Student: The target is an ArsR family transcriptional regulator from Thermotomaculum hydrothermale: MYNQFIKNKVKVMSELNWIRAKEFAKIAKVFSTPLRVYIVGLLEKREYSVGELAETLGIKMPTLSKHLSILRDEGIVKVRKDAQTSYYSCECTCLSTFHSCAISIAKKSLEERKKISEI

The starting binder is a nanobody, numbered sequentially rather than by an antibody scheme: QVQLQESGGGLVQAGGSLRLSCAASGSSYKPIPMGWYRQAPGKQRELVAAIDRLGSANYANSVKGRFTISRDNAANTVYLQMNSLKPEDTAVYYCNVKRFNDDGYLEQYWGQGTQVTVSS

Predicted starting complex, target first:
Amino acid sequence: MYNQFIKNKVKVMSELNWIRAKEFAKIAKVFSTPLRVYIVGLLEKREYSVGELAETLGIKMPTLSKHLSILRDEGIVKVRKDAQTSYYSCECTCLSTFHSCAISIAKKSLEERKKISEI
Amino acid sequence: QVQLQESGGGLVQAGGSLRLSCAASGSSYKPIPMGWYRQAPGKQRELVAAIDRLGSANYANSVKGRFTISRDNAANTVYLQMNSLKPEDTAVYYCNVKRFNDDGYLEQYWGQGTQVTVSS
Repeated sequence: MYNQFIKNKVKVMSELNWIRAKEFAKIAKVFSTPLRVYIVGLLEKREYSVGELAETLGIKMPTLSKHLSILRDEGIVKVRKDAQTSYYSCECTCLSTFHSCAISIAKKSLEERKKISEI
Repeated sequence: QVQLQESGGGLVQAGGSLRLSCAASGSSYKPIPMGWYRQAPGKQRELVAAIDRLGSANYANSVKGRFTISRDNAANTVYLQMNSLKPEDTAVYYCNVKRFNDDGYLEQYWGQGTQVTVSS
């Protein structure tokens, strides 16, 4: 009885951890593309029209639409339509913490490489 | 695919001024962040100034208050106004352009460089 209860709890936790790892990997894959990281960084600050985003980023509308669709399909950004204009915003405001952590890691690694090249 | 044409370098006396230009061509993409780097003999290439599409500028500490970066989006051209030049500003100045490709990765392009020489 006791050993079977512990085994069942471990099995449930293992399945939950696998599901969480799979969902995290999907989100991380979206952010493996620098443009999408930059888009989300803009949208965390305020809402943008598609035209404003394209102008700010200096990219073609089809390219922007492709990346916005990927972000929207994963629930990272949302769109509202006002007449013939689409406006994008971020669904979650906590992504700035993730960006700060990633940047801190990158800076630390760069400083270590710079230190090595000076030897 | 993107070609950069730098101009405006030369010889100038200390305290003088120069204006560098960098025109981007060979691309149908809209203008993207542009910047200026410099490299003096025996030194590493360093950032001088950069400007984004919205006009937000960033400067190296050694040039703040003396240099001004600006851009003309219609002409795909960036400018560097260099005032109060010092002999320490002597270097080859390079234009750099960064842009996102269709897959969302950065590509960068460099100009051939223009010599700036400041005599005392």

Where do they meet?

Tutor: All structures and binding changes here are computed predictions, not laboratory measurements. The nanobody's CDR3 sets F100 against target helix residues P34, L35 and Y38, while its D102 and D103 reach a polar patch formed by target T63, K66 and H67. CDR1 and CDR2 meet the target's helical E55 and T56 and the following loop, G58 to K60.

Student: What happens with the binder edits R53K, F100E and D102E?

Tutor: The variant ranks worse, so the start remains our template, the design we build on. In it, R53 forms a salt bridge with target E55, D102 hydrogen-bonds to target T63, and F100 covers a hydrophobic patch. A charge on that patch is plausibly costly, but the variant has no reliable pose to inspect.

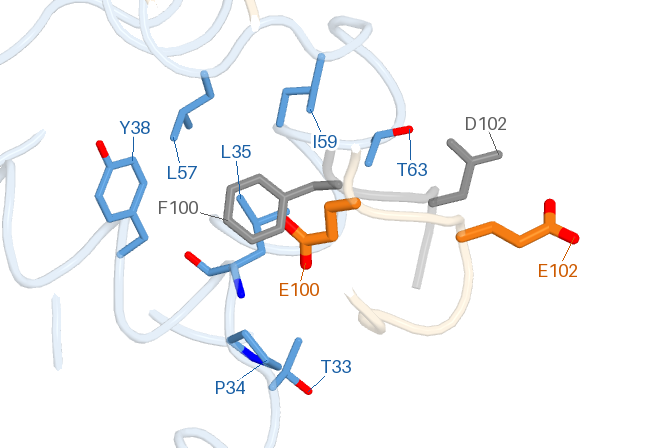
F100E and D102E, laid onto the template's pose near target L35, Y38 and T63, with old side chains gray, new ones orange and target residues blue. Throughout, dashed lines are the polar contacts of just the one model drawn; the text follows the consensus of the predictions, so the two can differ.

Student: And K30R, I32P and G104Y?

Tutor: These are expected to hurt. In the template, K30 pairs with target E55, I32 rests on target G58, and G104 makes a backbone hydrogen bond with target L35. Tyrosine may crowd that close approach, and proline may distort CDR1, though the new binding arrangement is uncertain.

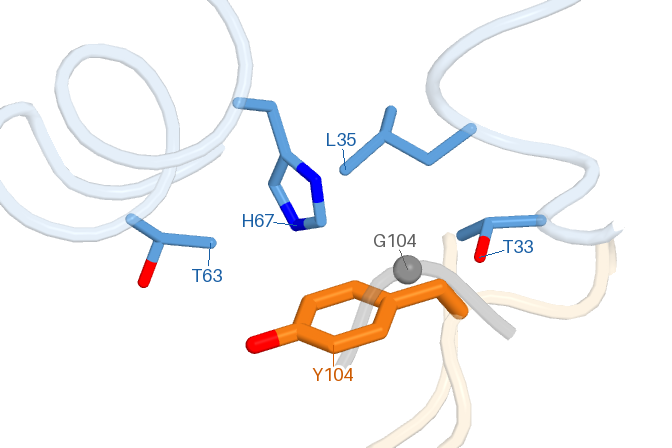
G104Y beside target T33, L35, T63 and H67.

Student: How about S28H, I32V and Y105S?

Tutor: This ranks better and becomes the template. Neither H28 nor V32 holds a steady contact, and S105 only grazes target P34, where tyrosine had packed. Elsewhere, binder D52, F100 and L106 gain contacts with target T56, L57 and P34 respectively, while D103 loses its salt bridge to target K66. Smaller side chains may let the loops settle differently.

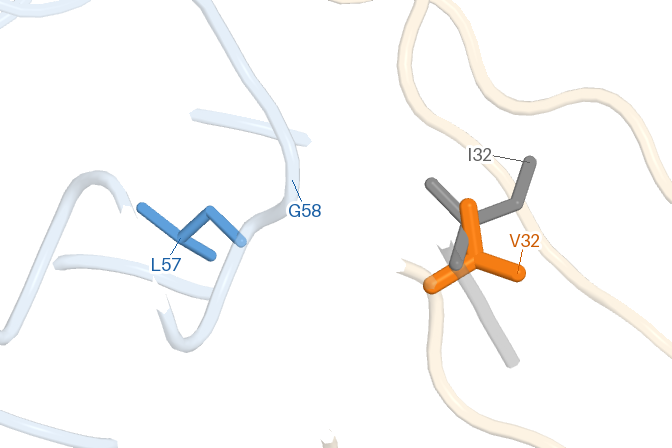
I32V near target L57 and G58.

Student: What do P31F, R53Y and G104D do?

Tutor: They rank far worse, with no dependable placement on the target. Tyrosine cannot keep R53's salt bridge to target E55, phenylalanine adds bulk where P31 meets target G58, and aspartate puts charge near target L35. Any of these could contribute.

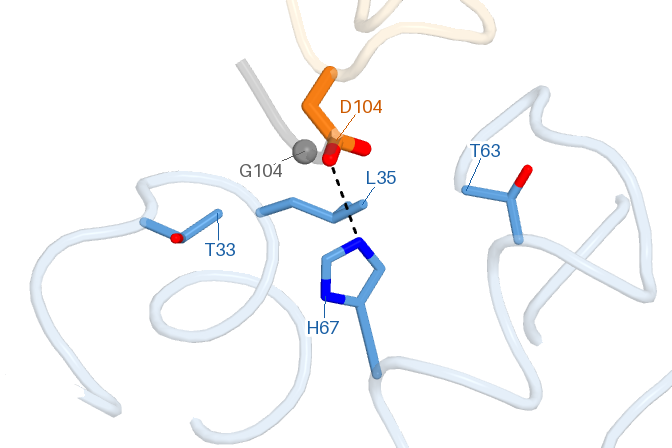
G104D near target T33, L35, T63 and H67.

Student: Suppose the edits are D52L, G104I and S105D?

Tutor: That combination is expected to hurt badly. The template's D52 lies against target T56, and S105 brushes target T33 and P34. The new contacts are unresolved, but branched isoleucine may obstruct the backbone's approach to target L35.

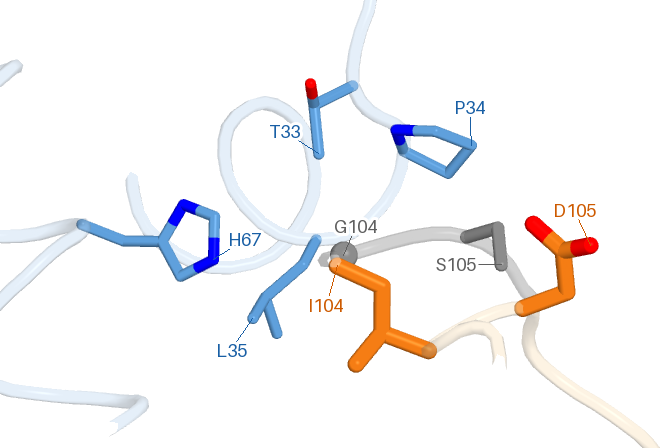
G104I and S105D beside target T33, P34 and L35.

Student: And D102G with G104I?

Tutor: Far worse again, and the pose is unreliable. Glycine removes the side chain that bonds to target T63 and may loosen CDR3. G104I is shared with the previous variant, which casts suspicion on it without isolating it.

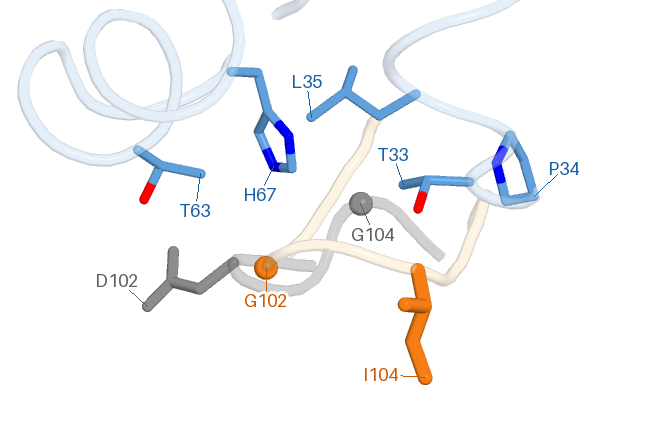
G104I and D102G near target L35, T63 and H67.

Student: What about L54I and S105K?

Tutor: The ranking is about level, so the template stays. I54 sits against target T56, which leucine only skimmed, and K105 remains peripheral. Binder D103 regains its bridge to target K66, while D52 and F100 lose their respective contacts with target T56 and L57. These shifts may cancel.

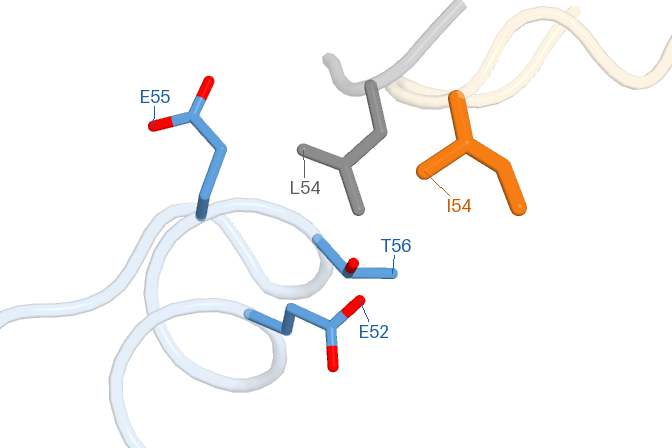
L54I beside target E52, E55 and T56.

Student: How do R53T and D103N fare?

Tutor: They rank worse. Threonine hydrogen-bonds to the backbone of target E55 but gives up arginine's salt bridge. N103, like the aspartate, makes only glancing contacts. The lost charge pair is a reasonable suspect, although binder D52 and L106 also lose packing.

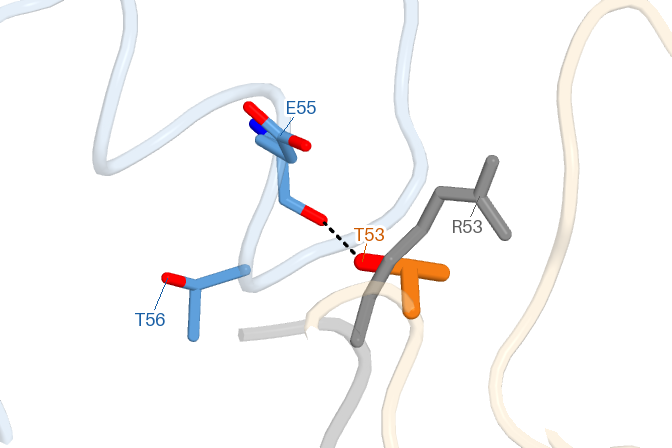
R53T beside target E55 and T56.

Student: And Y29H with P33T?

Tutor: This pair is expected to help and joins the template. Y29 has no steady contact in the preceding template, whereas H29 nestles against target I59, K60 and T63 and hydrogen-bonds to that lysine's backbone. Binder position 33 stays marginal, so the compact, polar histidine ring is the likelier contributor, though it is not tested alone.

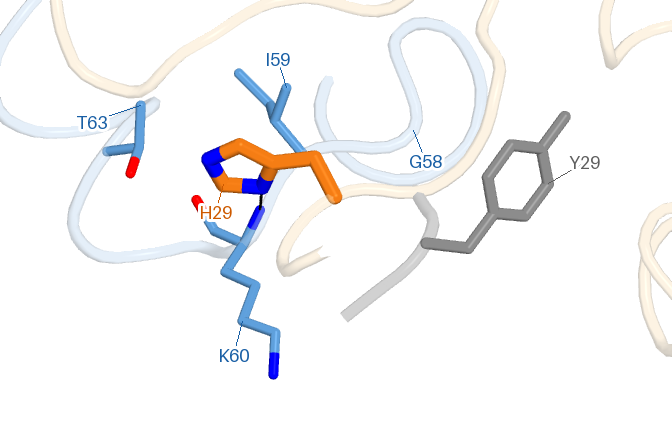
Y29H near target I59, K60 and T63, with the old binder laid onto the new pose.

Student: What comes of L54R, R99I and S105G?

Tutor: The variant ranks better, and all three edits carry forward. Their own contacts hardly explain it: position 54 still meets target T56, 99 has no steady partner, and 105 stays peripheral. Binder D103 recovers its salt bridge with target K66, perhaps because CDR3 adjusts.

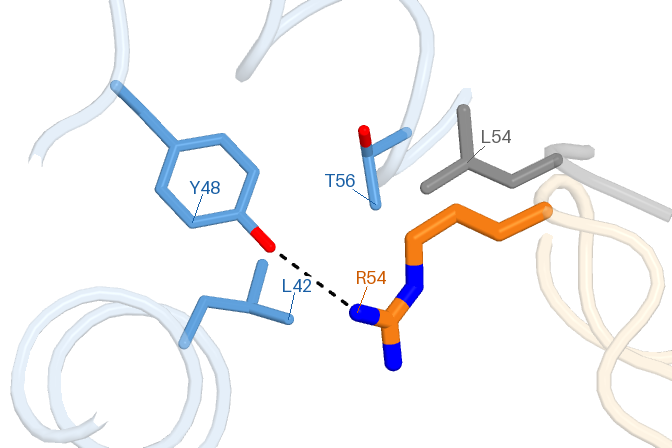
L54R near target L42, Y48 and T56.

Student: How about H29V, K30Q and N101S?

Tutor: Those are expected to hurt considerably. V29 loses histidine's packing and hydrogen bond, and Q30 still touches target G58 but lacks K30's backbone bond to it. S101 drops a faint contact with target T63, and binder D103's salt bridge goes too. A weaker hold on the target's loop may explain the result.

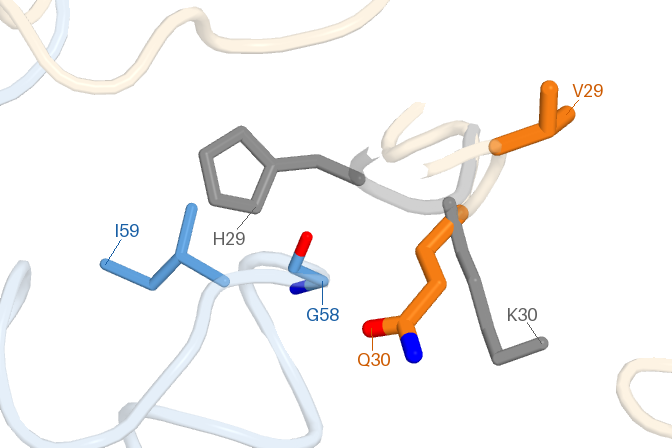
H29V and K30Q near target G58 and I59, with the old binder laid onto the new pose.

Student: And H29N, R53K and N101Y?

Tutor: They rank far worse. N29 lies against target G58 and I59 without histidine's bond to target K60. K53 keeps the salt bridge to target E55 but loses the bond to its backbone, and Y101 merely grazes target L35. Binder D102 also loses its backbone bond with target K66. Keeping charge and polarity seems insufficient without the hydrogen-bond geometry.

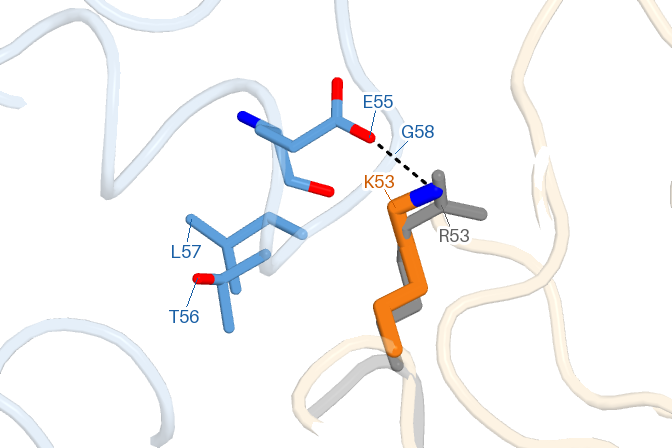
R53K beside target E55, T56, L57 and G58.

Student: What do F100N, G104F and G105R do?

Tutor: This variant ranks far worse and cannot be placed with confidence. The template's F100 spans target P34, L35, Y38 and I59, a surface that small, polar asparagine would cover poorly. Replacing both glycines may also crowd or stiffen CDR3.

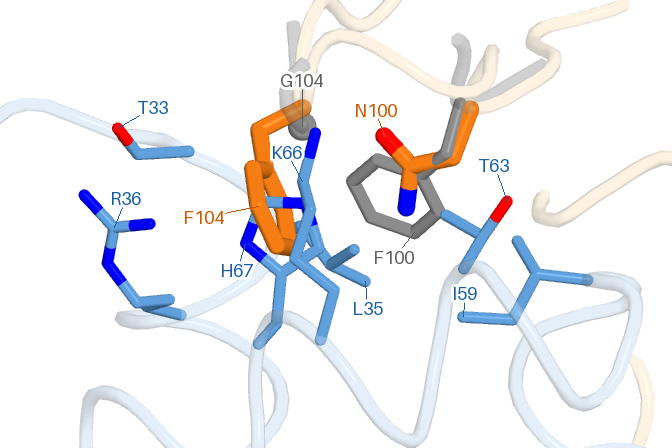
F100N and G104F near target L35, I59 and H67, with the variant laid onto the template's pose.

Student: What about F100L, N101S and D103N?

Tutor: They are expected to hurt greatly, and the pose is again uncertain. Leucine stays hydrophobic but lacks F100's broad ring, while neutral N103 cannot form the salt bridge to target K66. N101 has little contact to lose.

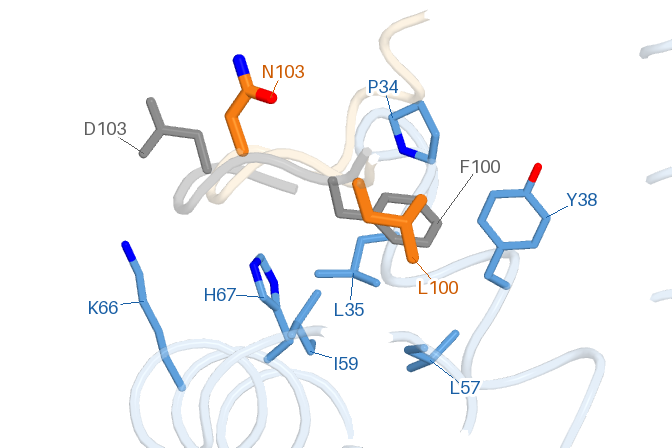
F100L and D103N near target L35, Y38 and K66.

Student: And F100L with L106V?

Tutor: That also ranks far worse, without a trustworthy pose. Binder L106 only skims target P34, so losing the ring at 100 is the more plausible cause, although valine could alter the loop's shape.

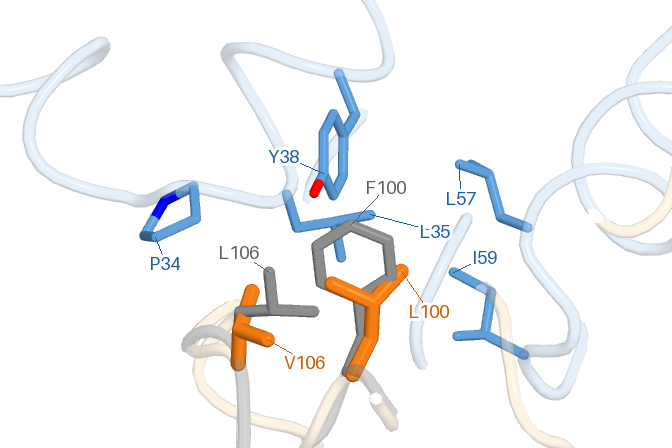
F100L and L106V near target P34, L35, Y38 and I59.

Student: How do V32A, R54L and D103E fare?

Tutor: The ranking is essentially unchanged, and the template stays. Alanine retains little of V32's contact with target L57, L54 meets target T56 as arginine does, and E103 loses the bridge to target K66. That suggests the bridge is dispensable here, unless other shifts compensate.

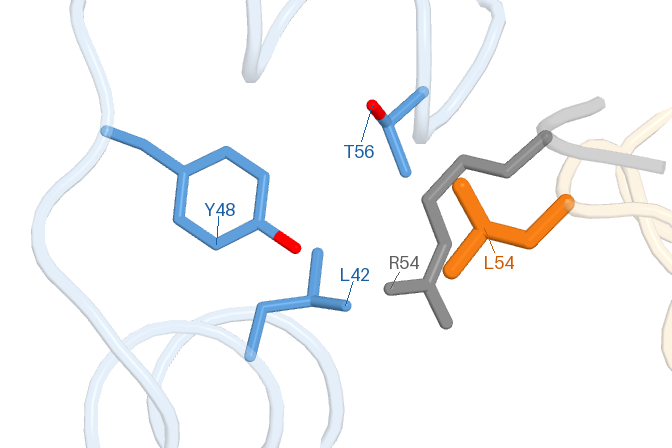
R54L near target L42, Y48 and T56.

Student: Which design comes out best overall?

Tutor: The one carrying S28H, Y29H, I32V, P33T, L54R, R99I and Y105G. It ranks far better than the start and has a confidently predicted interface: QVQLQESGGGLVQAGGSLRLSCAASGSHHKPVTMGWYRQAPGKQRELVAAIDRRGSANYANSVKGRFTISRDNAANTVYLQMNSLKPEDTAVYYCNVKIFNDDGGLEQYWGQGTQVTVSS

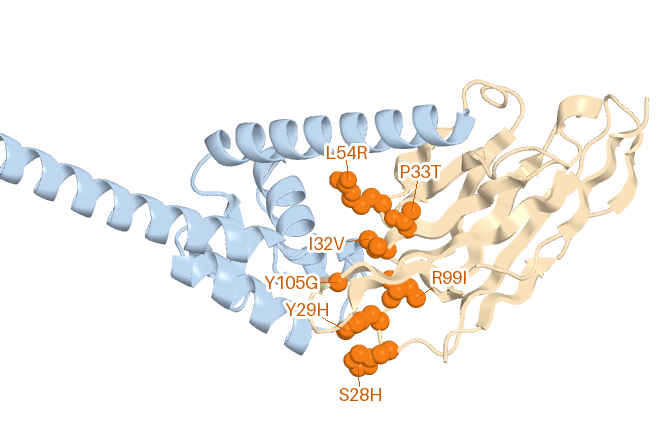
The whole final complex, with the target pale blue, the binder pale orange and side chains that differ from the start as orange spheres.

Student: So what does this target want from a binder?

Tutor: The predictions favor an aromatic F100 against the target's P34, L35, Y38 and I59, and a glycine at 104 whose backbone bonds to target L35. They favor H29 and the backbone of K30 along the target's G58 to K60 loop, and an arginine at 53 that engages both the charge and the backbone of target E55. Binder D102 supplies hydrogen bonds to target T63, K66 and H67. Binder positions 54 and 105 accept varied side chains, and D103's salt bridge appears optional.

Since the edits come in groups, each preference is an inference. Still, every variant replacing F100 or G104 ranks lower and lacks a reliable pose. The predictions argue against shrinking or charging position 100, adding a side chain at 104, or trading H29 and R53 for residues that lose their hydrogen bonds or charge pairing.